Reading a nanobody interface through its replacements

The target is an antibiotic biosynthesis monooxygenase from Solibacillus.

Target sequence: MFTVTNRICVKKGFGHKMAPAFIASKSLLNWDGFNKVEVNVCTQPEDHDEMNIMSYWDTLEQFESWRISDDFKAIHSRQASGSGESPVISNRVVISEIAGVLAK

Starting nanobody, numbered straight along the chain: QVKLEESGGGSVQTGGSLRLTCAASGRTLSINAMGWFRQAPGKEREFVSGIIFFGGYTGYADSVKGRFTISRDNAKNTVDLQMNSLKPEDTAIYYCAASEEGNWNDWGPNMDYWGQGTQVTVSS

A model of the two together, with the target as the first chain:
Amino acid sequence: MFTVTNRICVKKGFGHKMAPAFIASKSLLNWDGFNKVEVNVCTQPEDHDEMNIMSYWDTLEQFESWRISDDFKAIHSRQASGSGESPVISNRVVISEIAGVLAK
Amino acid sequence: QVKLEESGGGSVQTGGSLRLTCAASGRTLSINAMGWFRQAPGKEREFVSGIIFFGGYTGYADSVKGRFTISRDNAKNTVDLQMNSLKPEDTAIYYCAASEEGNWNDWGPNMDYWGQGTQVTVSS
């Protein structure tokens, strides 16, 4: 099982404001191998907010099938269609294999 | 490990057009930005155009704005540069580059991965 995390730096104050947009699309729930997505917001930095959009996948192949799909393209187009300057400063995609879990 | 391969370079007369293609292979899932840089003889490598995959944000150097168009084929992991209205000053080696970080404010020269380059020659 893998996590694919989009680590996003946004203008200060936008982390919580933008979070609902990243879980708005229901199409992702129908994809084989998709487990969940979490949106984490860090407000500790003084001059920006940090967001981690962490998705959980059974395999990277299943994630890649979604990433190249029309569903992904549609979500991406919607985010790009906003008017005015984006609050996004930068982003980085990090892929990790889950090496262990301790859960209640 | 990401490998970048350029194609589509060559020679053309002033006013002509060329289309460059960069194909990414290997561990490409974390790549979030791809773009083109160029280096003329005796000059520093300079940014030409780029695309950030998250959000679809595109950037252009002022010298090519309105003449060059960058586009991405998400399914093929390719990025194309359509170069129209070519001028002798566009003559350079064109390098494809890719990065795991998409910086929406700046296209730095320190991209994570580089192609070997393709020659573009524009004659009078």

Every structure and binding effect here is a computed prediction, not a measurement.

Problem: The nanobody's T58, in CDR2, makes no lasting contact. In CDR3, E100 forms a salt bridge with target R92, while W104 rests against target S86, V88 and I89 and pairs backbones with I89. Is the interaction likely to be reinforced by T58I+E100D+W104A?

Solution: Yes, likely reinforced, and this design becomes the parent. D100 keeps the salt bridge and adds a backbone hydrogen bond to target V93. A104 only grazes I89, and I58 makes no lasting contact. Binder E101 and N103 now lean on target R92 and S90, so CDR3 may sit better along that strand, though no single replacement can be credited.

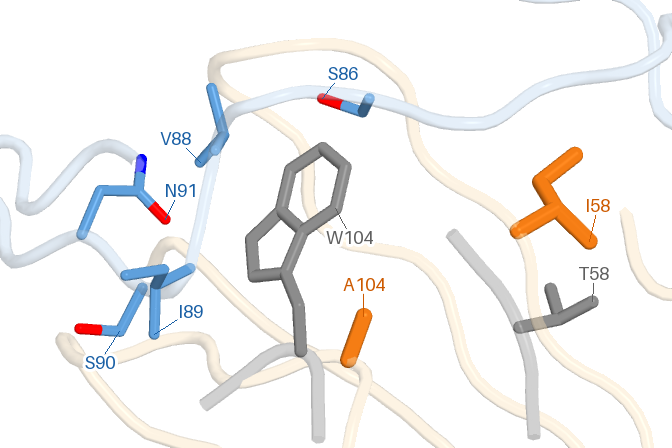
W104A and T58I near target S86 and V88 to N91, with old side chains gray, new ones orange and target residues blue. Dashes in these pictures mark polar contacts in a single prediction; the text follows the consensus of the predictions, so the two can differ.

Problem: Binder I52 brushes target N91, G102 pairs backbones with N91, and N103 lies against target S90. Predict how I52Q+G102S+N103R shifts affinity.

Solution: Downward; affinity likely drops. S102 keeps the backbone bond, but Q52 loses touch and R103 only skims I89 and S90. Contacts shift across CDR1 and CDR2, leaving the cause unclear.

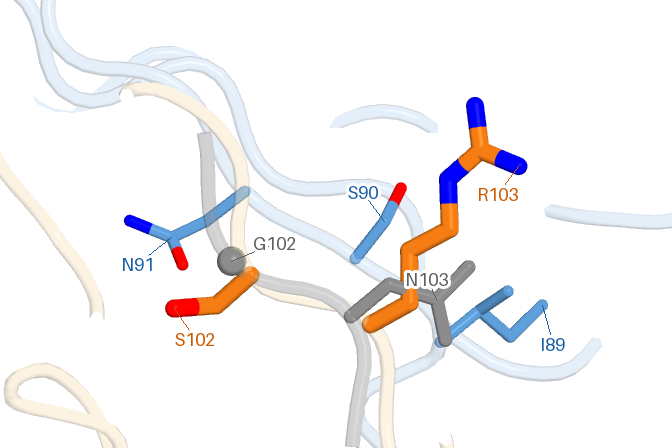
G102S and N103R beside target I89, S90 and N91.

Problem: What consequence does G102S alone have, at the nanobody's backbone link to target N91?

Solution: Predicted binding becomes much weaker, with no reliable placement on the target. Glycine permits backbone angles that other residues resist, and CDR3 may need that freedom.

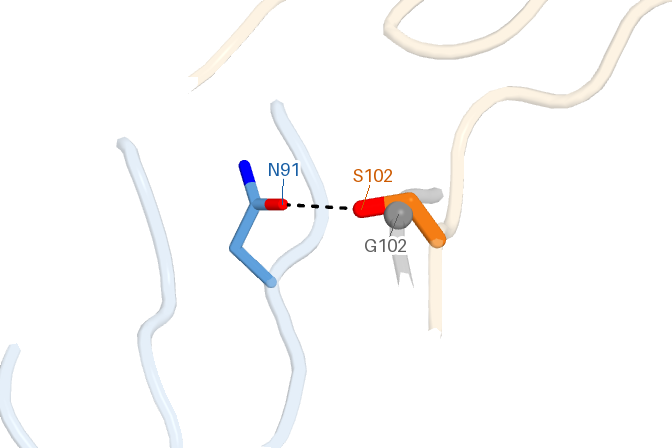
G102S with target N91.

Problem: G56, in CDR2, lightly touches H76 on a target helix. Is G56N favourable or unfavourable?

Solution: Neither; it looks neutral, and the parent stays. N56 settles against target H76 and S77, and binder F54 also reaches H76, but the added contact brings no apparent gain.

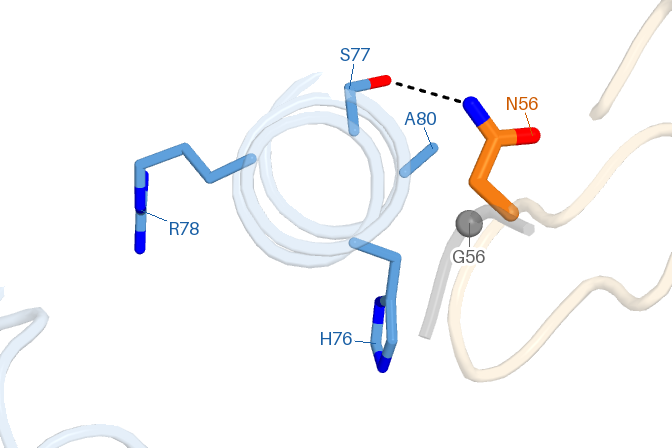
G56N beside target H76, S77, R78 and A80.

Problem: L29, in CDR1, nestles against target F63 and E64. Binder F54 contacts target N6, R67, F72 and V93, with a backbone hydrogen bond to N91, and G56 grazes H76. Is L29A+F54I+G56A something I'd regret ordering?

Solution: Probably; predicted binding gets far worse, and no convincing complex emerges. Shrinking two well-packed hydrophobic side chains plausibly leaves gaps, although the three effects cannot be separated.

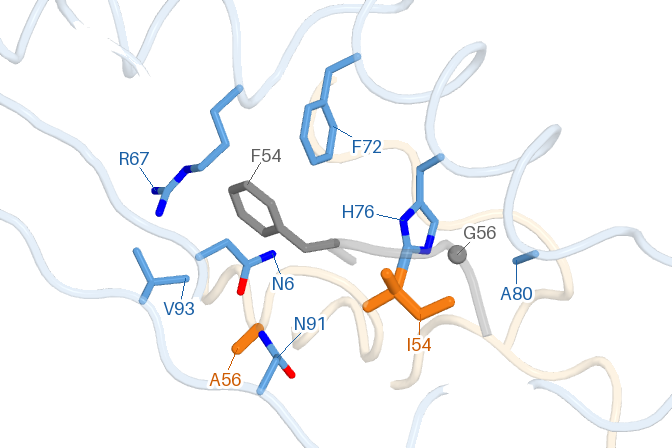
F54I and G56A among target N6, R67, F72, H76, N91 and V93.

Problem: Binder N103 lies against target S90. Is the interaction likely to be reinforced by N103R alone?

Solution: Yes, likely reinforced, giving a new parent. R103 still rests on S90, and binder N32 gains a hydrogen bond to the backbone of target N91. D100 loses its packing and salt bridge with R92, so that pairing seems dispensable. The benefit may come from a subtle reseating of the loops.

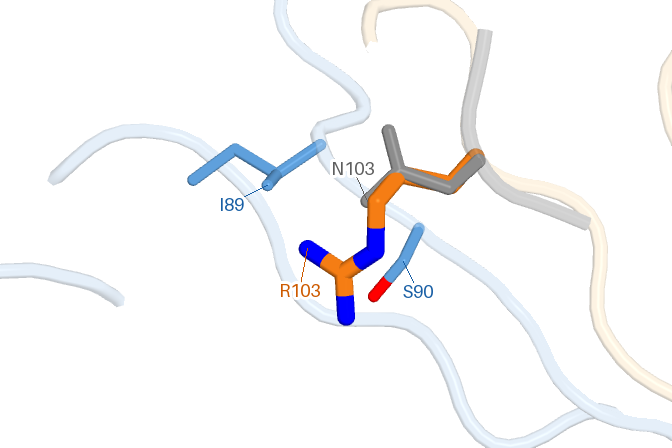
N103R next to target I89 and S90.

Problem: With R103 in place, binder G102 still pairs backbones with target N91. Which way does G102S shift affinity now?

Solution: Downward; affinity likely drops sharply. Serine keeps the pairing and adds a hydrogen bond to N91, and A104 bonds to target I89. However, the binder loses N32's bond to the N91 backbone, G56's backbone bond to H76 and E101's salt bridge with R92. A local gain seems to cost the wider fit.

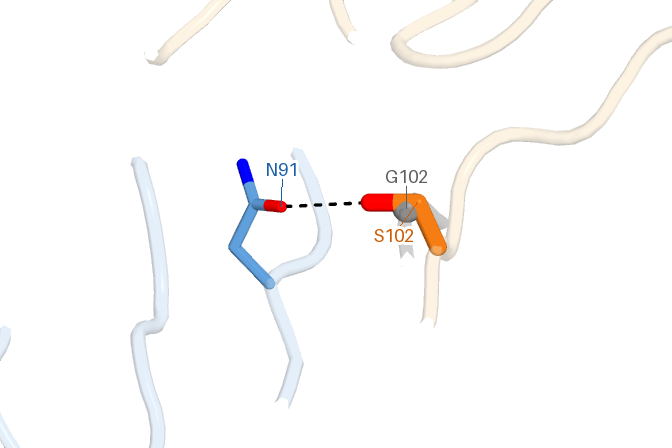
G102S against target N91.

Problem: The parent's G56 makes a backbone hydrogen bond with target H76. What consequence does G56R have?

Solution: Binding is predicted to become much weaker, and no dependable pose is found. Asparagine is tolerated here, so arginine's length or its positive charge near target R78 may be the trouble.

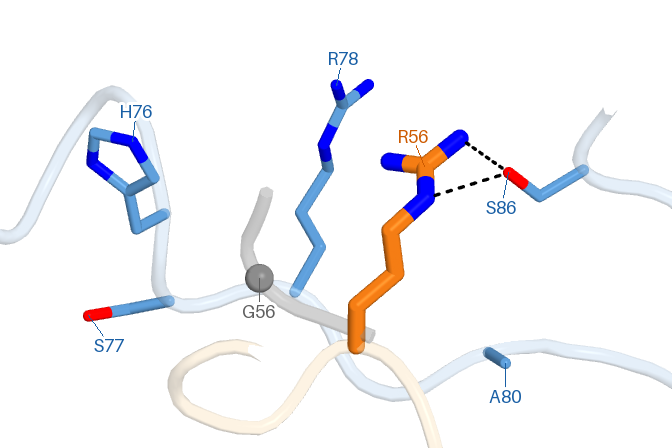
G56R near target H76, S77, R78, A80 and S86.

Problem: Binder G102 pairs with target N91, and A104 just reaches target I89. Is G102Y+A104F favourable or unfavourable?

Solution: Unfavourable, by prediction. Y102 retains the pairing, and F104 both presses on I89 and bonds to its backbone. Yet binder N32 loses the N91 backbone and F54 leaves target N6. Given the serine results, losing glycine is the likelier cause, though phenylalanine is not tested alone.

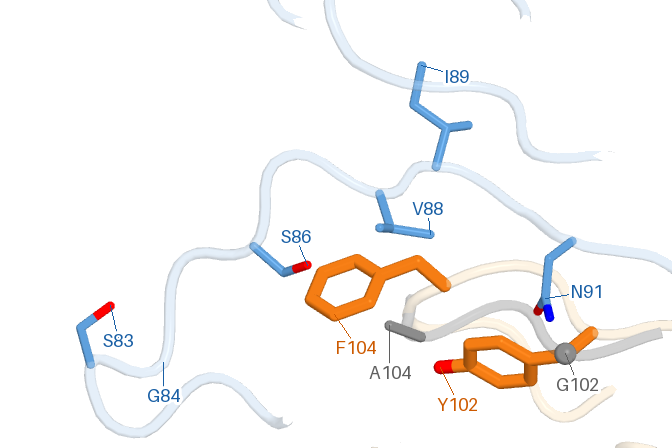
G102Y and A104F near target S86, V88, I89 and N91.

Problem: In CDR2, F53 sits against R67 and F72 of the target's helices, and I58 brushes target Q79. Would I regret ordering F53W+I58L?

Solution: Probably; modelled binding gets worse. W53 keeps R67 but loses F72, and L58 has no lasting contact. The larger ring may fit poorly here, though either replacement could be responsible.

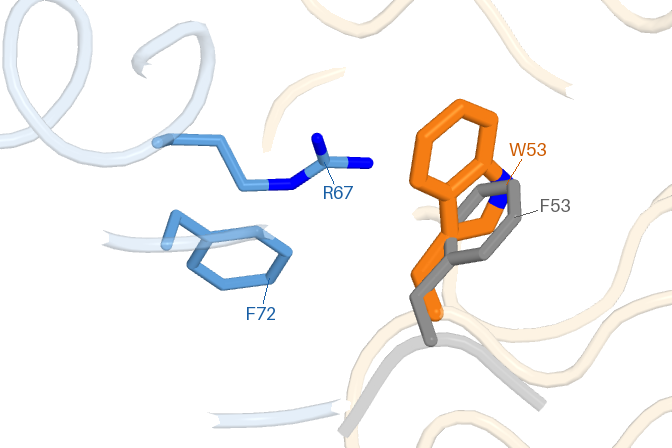
F53W with target R67 and F72.

Problem: Binder G55 lightly touches target H76 and R78. Is the interaction likely to be reinforced by G55A?

Solution: No, likely undermined. A55 skims H76, Q79, V88 and N91, while its neighbours change backbone hydrogen bond partners: F54 goes from target N91 to N6, and G56 from H76 to A80. Even a methyl group seems enough to displace this turn.

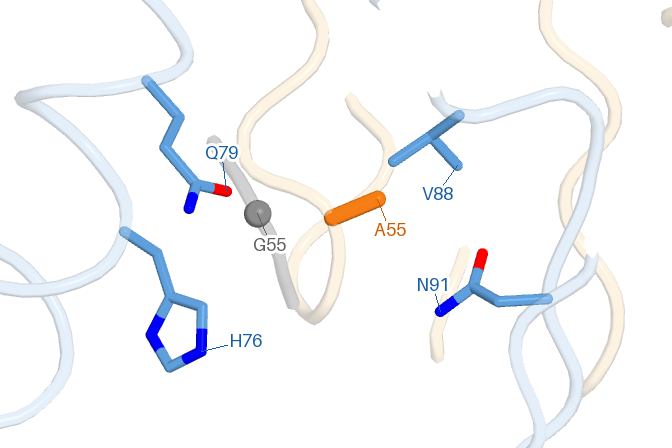
G55A among target H76, Q79, V88 and N91.

Problem: T28, in CDR1, has no lasting contact, and Y57, in CDR2, grazes target A80. Predict how T28W+Y57R shifts affinity.

Solution: Upward; affinity likely rises, and this becomes the parent. W28 lies across target E64, R67 and I68, while R57 only brushes S86. Binder A104 now packs against I89 and pairs backbones with it. Tryptophan covering the helix face is the most plausible source of the gain, but it is not tested alone.

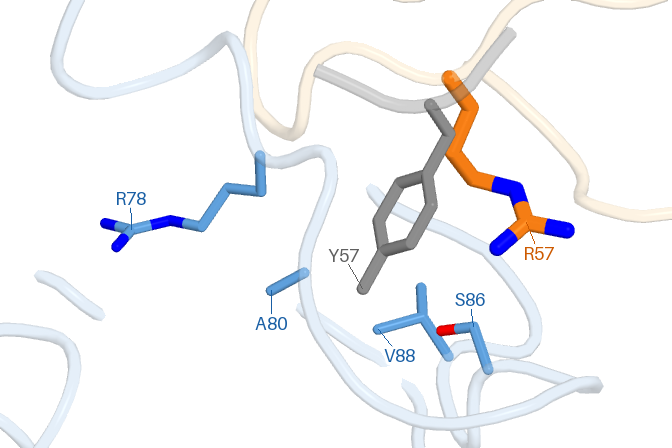
Y57R near target R78, A80, S86 and V88.

Problem: In this parent, G56 pairs backbones with target H76. What consequence does G56N have?

Solution: Essentially none; predicted binding is unchanged, so glycine stays. N56 exchanges the backbone bond for packing against H76 and S77, apparently an even trade.

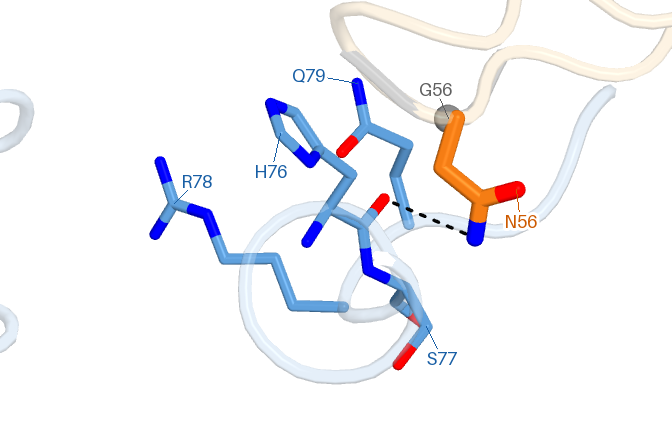
G56N beside target H76 to Q79.

Problem: Binder G56 and G102 bond through their backbones to target H76 and N91, respectively. Is G56N+G102S favourable or unfavourable?

Solution: It is predicted to be unfavourable. N56 and S102 add hydrogen bonds to target S77 and N91, but binder N32 again loses the N91 backbone. Since G56N alone looks neutral, serine is the probable cause.

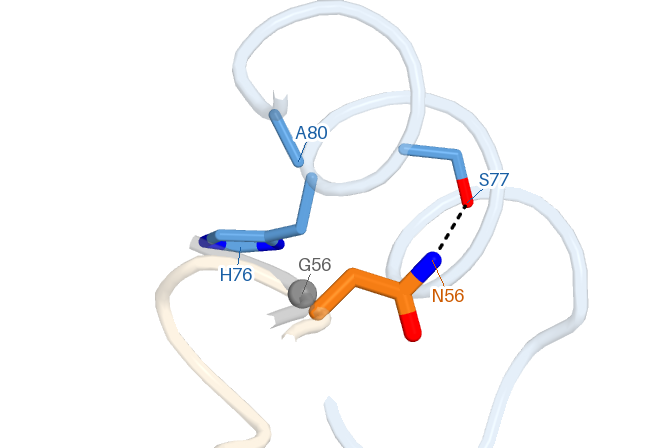
G56N with target H76, S77 and A80.

Problem: Binder L29 tucks against F63 and E64 on a target helix. Is L29R something I'd regret ordering?

Solution: Probably; predicted binding gets far worse, with no trustworthy docked arrangement. Nearby E64 might seem to invite a positive charge, but the spot beside F63 probably needs a compact hydrophobic side chain.

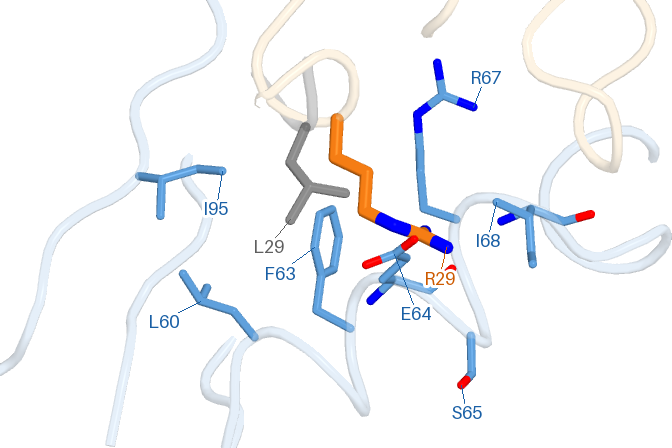
L29R laid onto the parent's pose, near target L60, F63, E64, R67 and I95.

Problem: I52, in CDR2, makes only glancing contact with target N91. Is the interaction likely to be reinforced by I52Q alone?

Solution: No, likely undermined, and severely. Q52 touches N91 just as lightly, but binder N32 loses its bond to the N91 backbone and F54 loses target N6. Isoleucine may brace the neighbouring loops in a way that polar glutamine cannot.

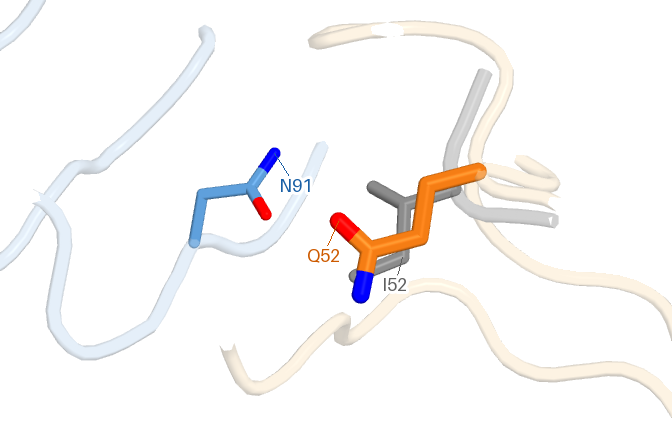
I52Q with target N91.

Problem: Binder L29 rests on target F63 and E64, G55 skims H76 and R78, and E101 lies against R92 and forms a salt bridge with it. Which way does L29P+G55Y+E101D shift affinity?

Solution: Downward; affinity likely drops steeply, and no credible pose remains. Proline constrains CDR1, tyrosine may crowd a turn where even alanine fares poorly, and aspartate has less reach toward R92. Any of these could contribute.

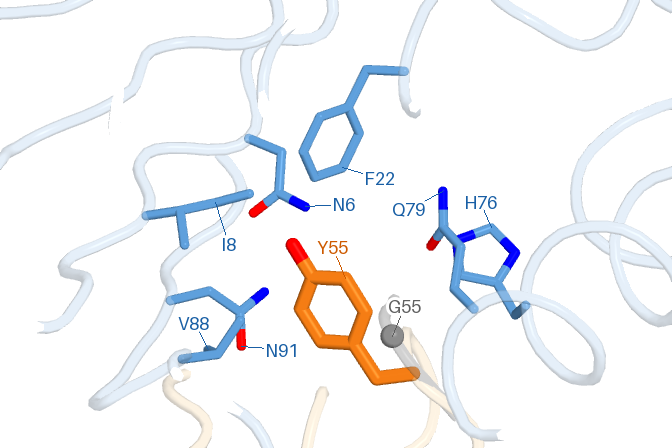
G55Y among target N6, I8, F22, H76, Q79, V88 and N91.

Problem: P109, in CDR3, makes no lasting contact with the target. What consequence does P109V have?

Solution: Essentially none; predicted binding is unchanged, and the parent stays. Valine also remains clear of the target, which probably explains the indifference.

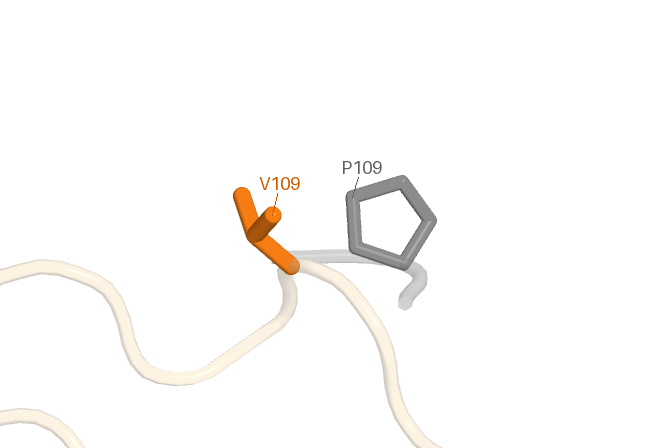
P109V, with no target residue close enough to draw.

The best design overall carries T28W+Y57R+T58I+E100D+N103R+W104A. It is predicted to bind far better than the starting nanobody, with moderate confidence in its interface.

Final sequence: QVKLEESGGGSVQTGGSLRLTCAASGRWLSINAMGWFRQAPGKEREFVSGIIFFGGRIGYADSVKGRFTISRDNAKNTVDLQMNSLKPEDTAIYYCAASDEGRANDWGPNMDYWGQGTQVTVSS

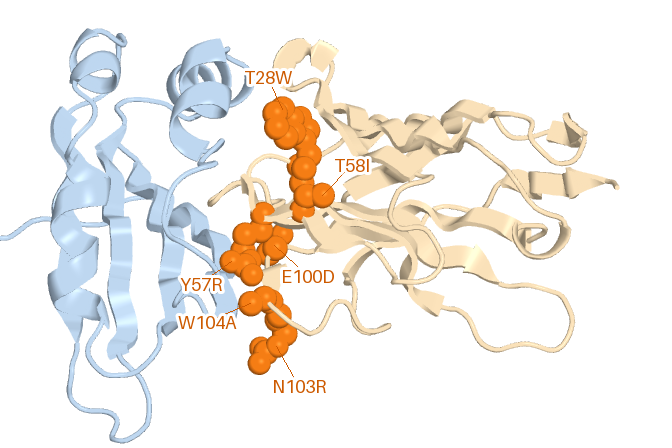
The whole final complex, with the target pale blue, the binder pale orange and side chains that differ from the start as orange spheres.

Against this target, the predictions favour a binder that pairs with a strand and covers the neighbouring helices. Along the strand, binder D100, G102 and A104 make backbone hydrogen bonds to target V93, N91 and I89, acidic E101 meets R92, and polar N32 bonds to N91. Position 102 does best as glycine, arginine improves on asparagine at 103, and a small residue suffices at 104.

On the helices, the predictions favour hydrophobic side chains of the right size: binder W28 over target E64, R67 and I68, L29 against F63, and F53 and F54 against R67 and F72, with F54 also reaching N6 and V93. Behind these contacts, they favour keeping isoleucine at binder position 52, glycine at 55, and glycine or asparagine at 56.

The changes they disfavour are a side chain at binder position 55 or 102, arginine at 29 or 56, and glutamine at 52. An extra hydrogen bond is no guarantee of better predicted binding, especially when it comes at the cost of N32's hold on the backbone of target N91.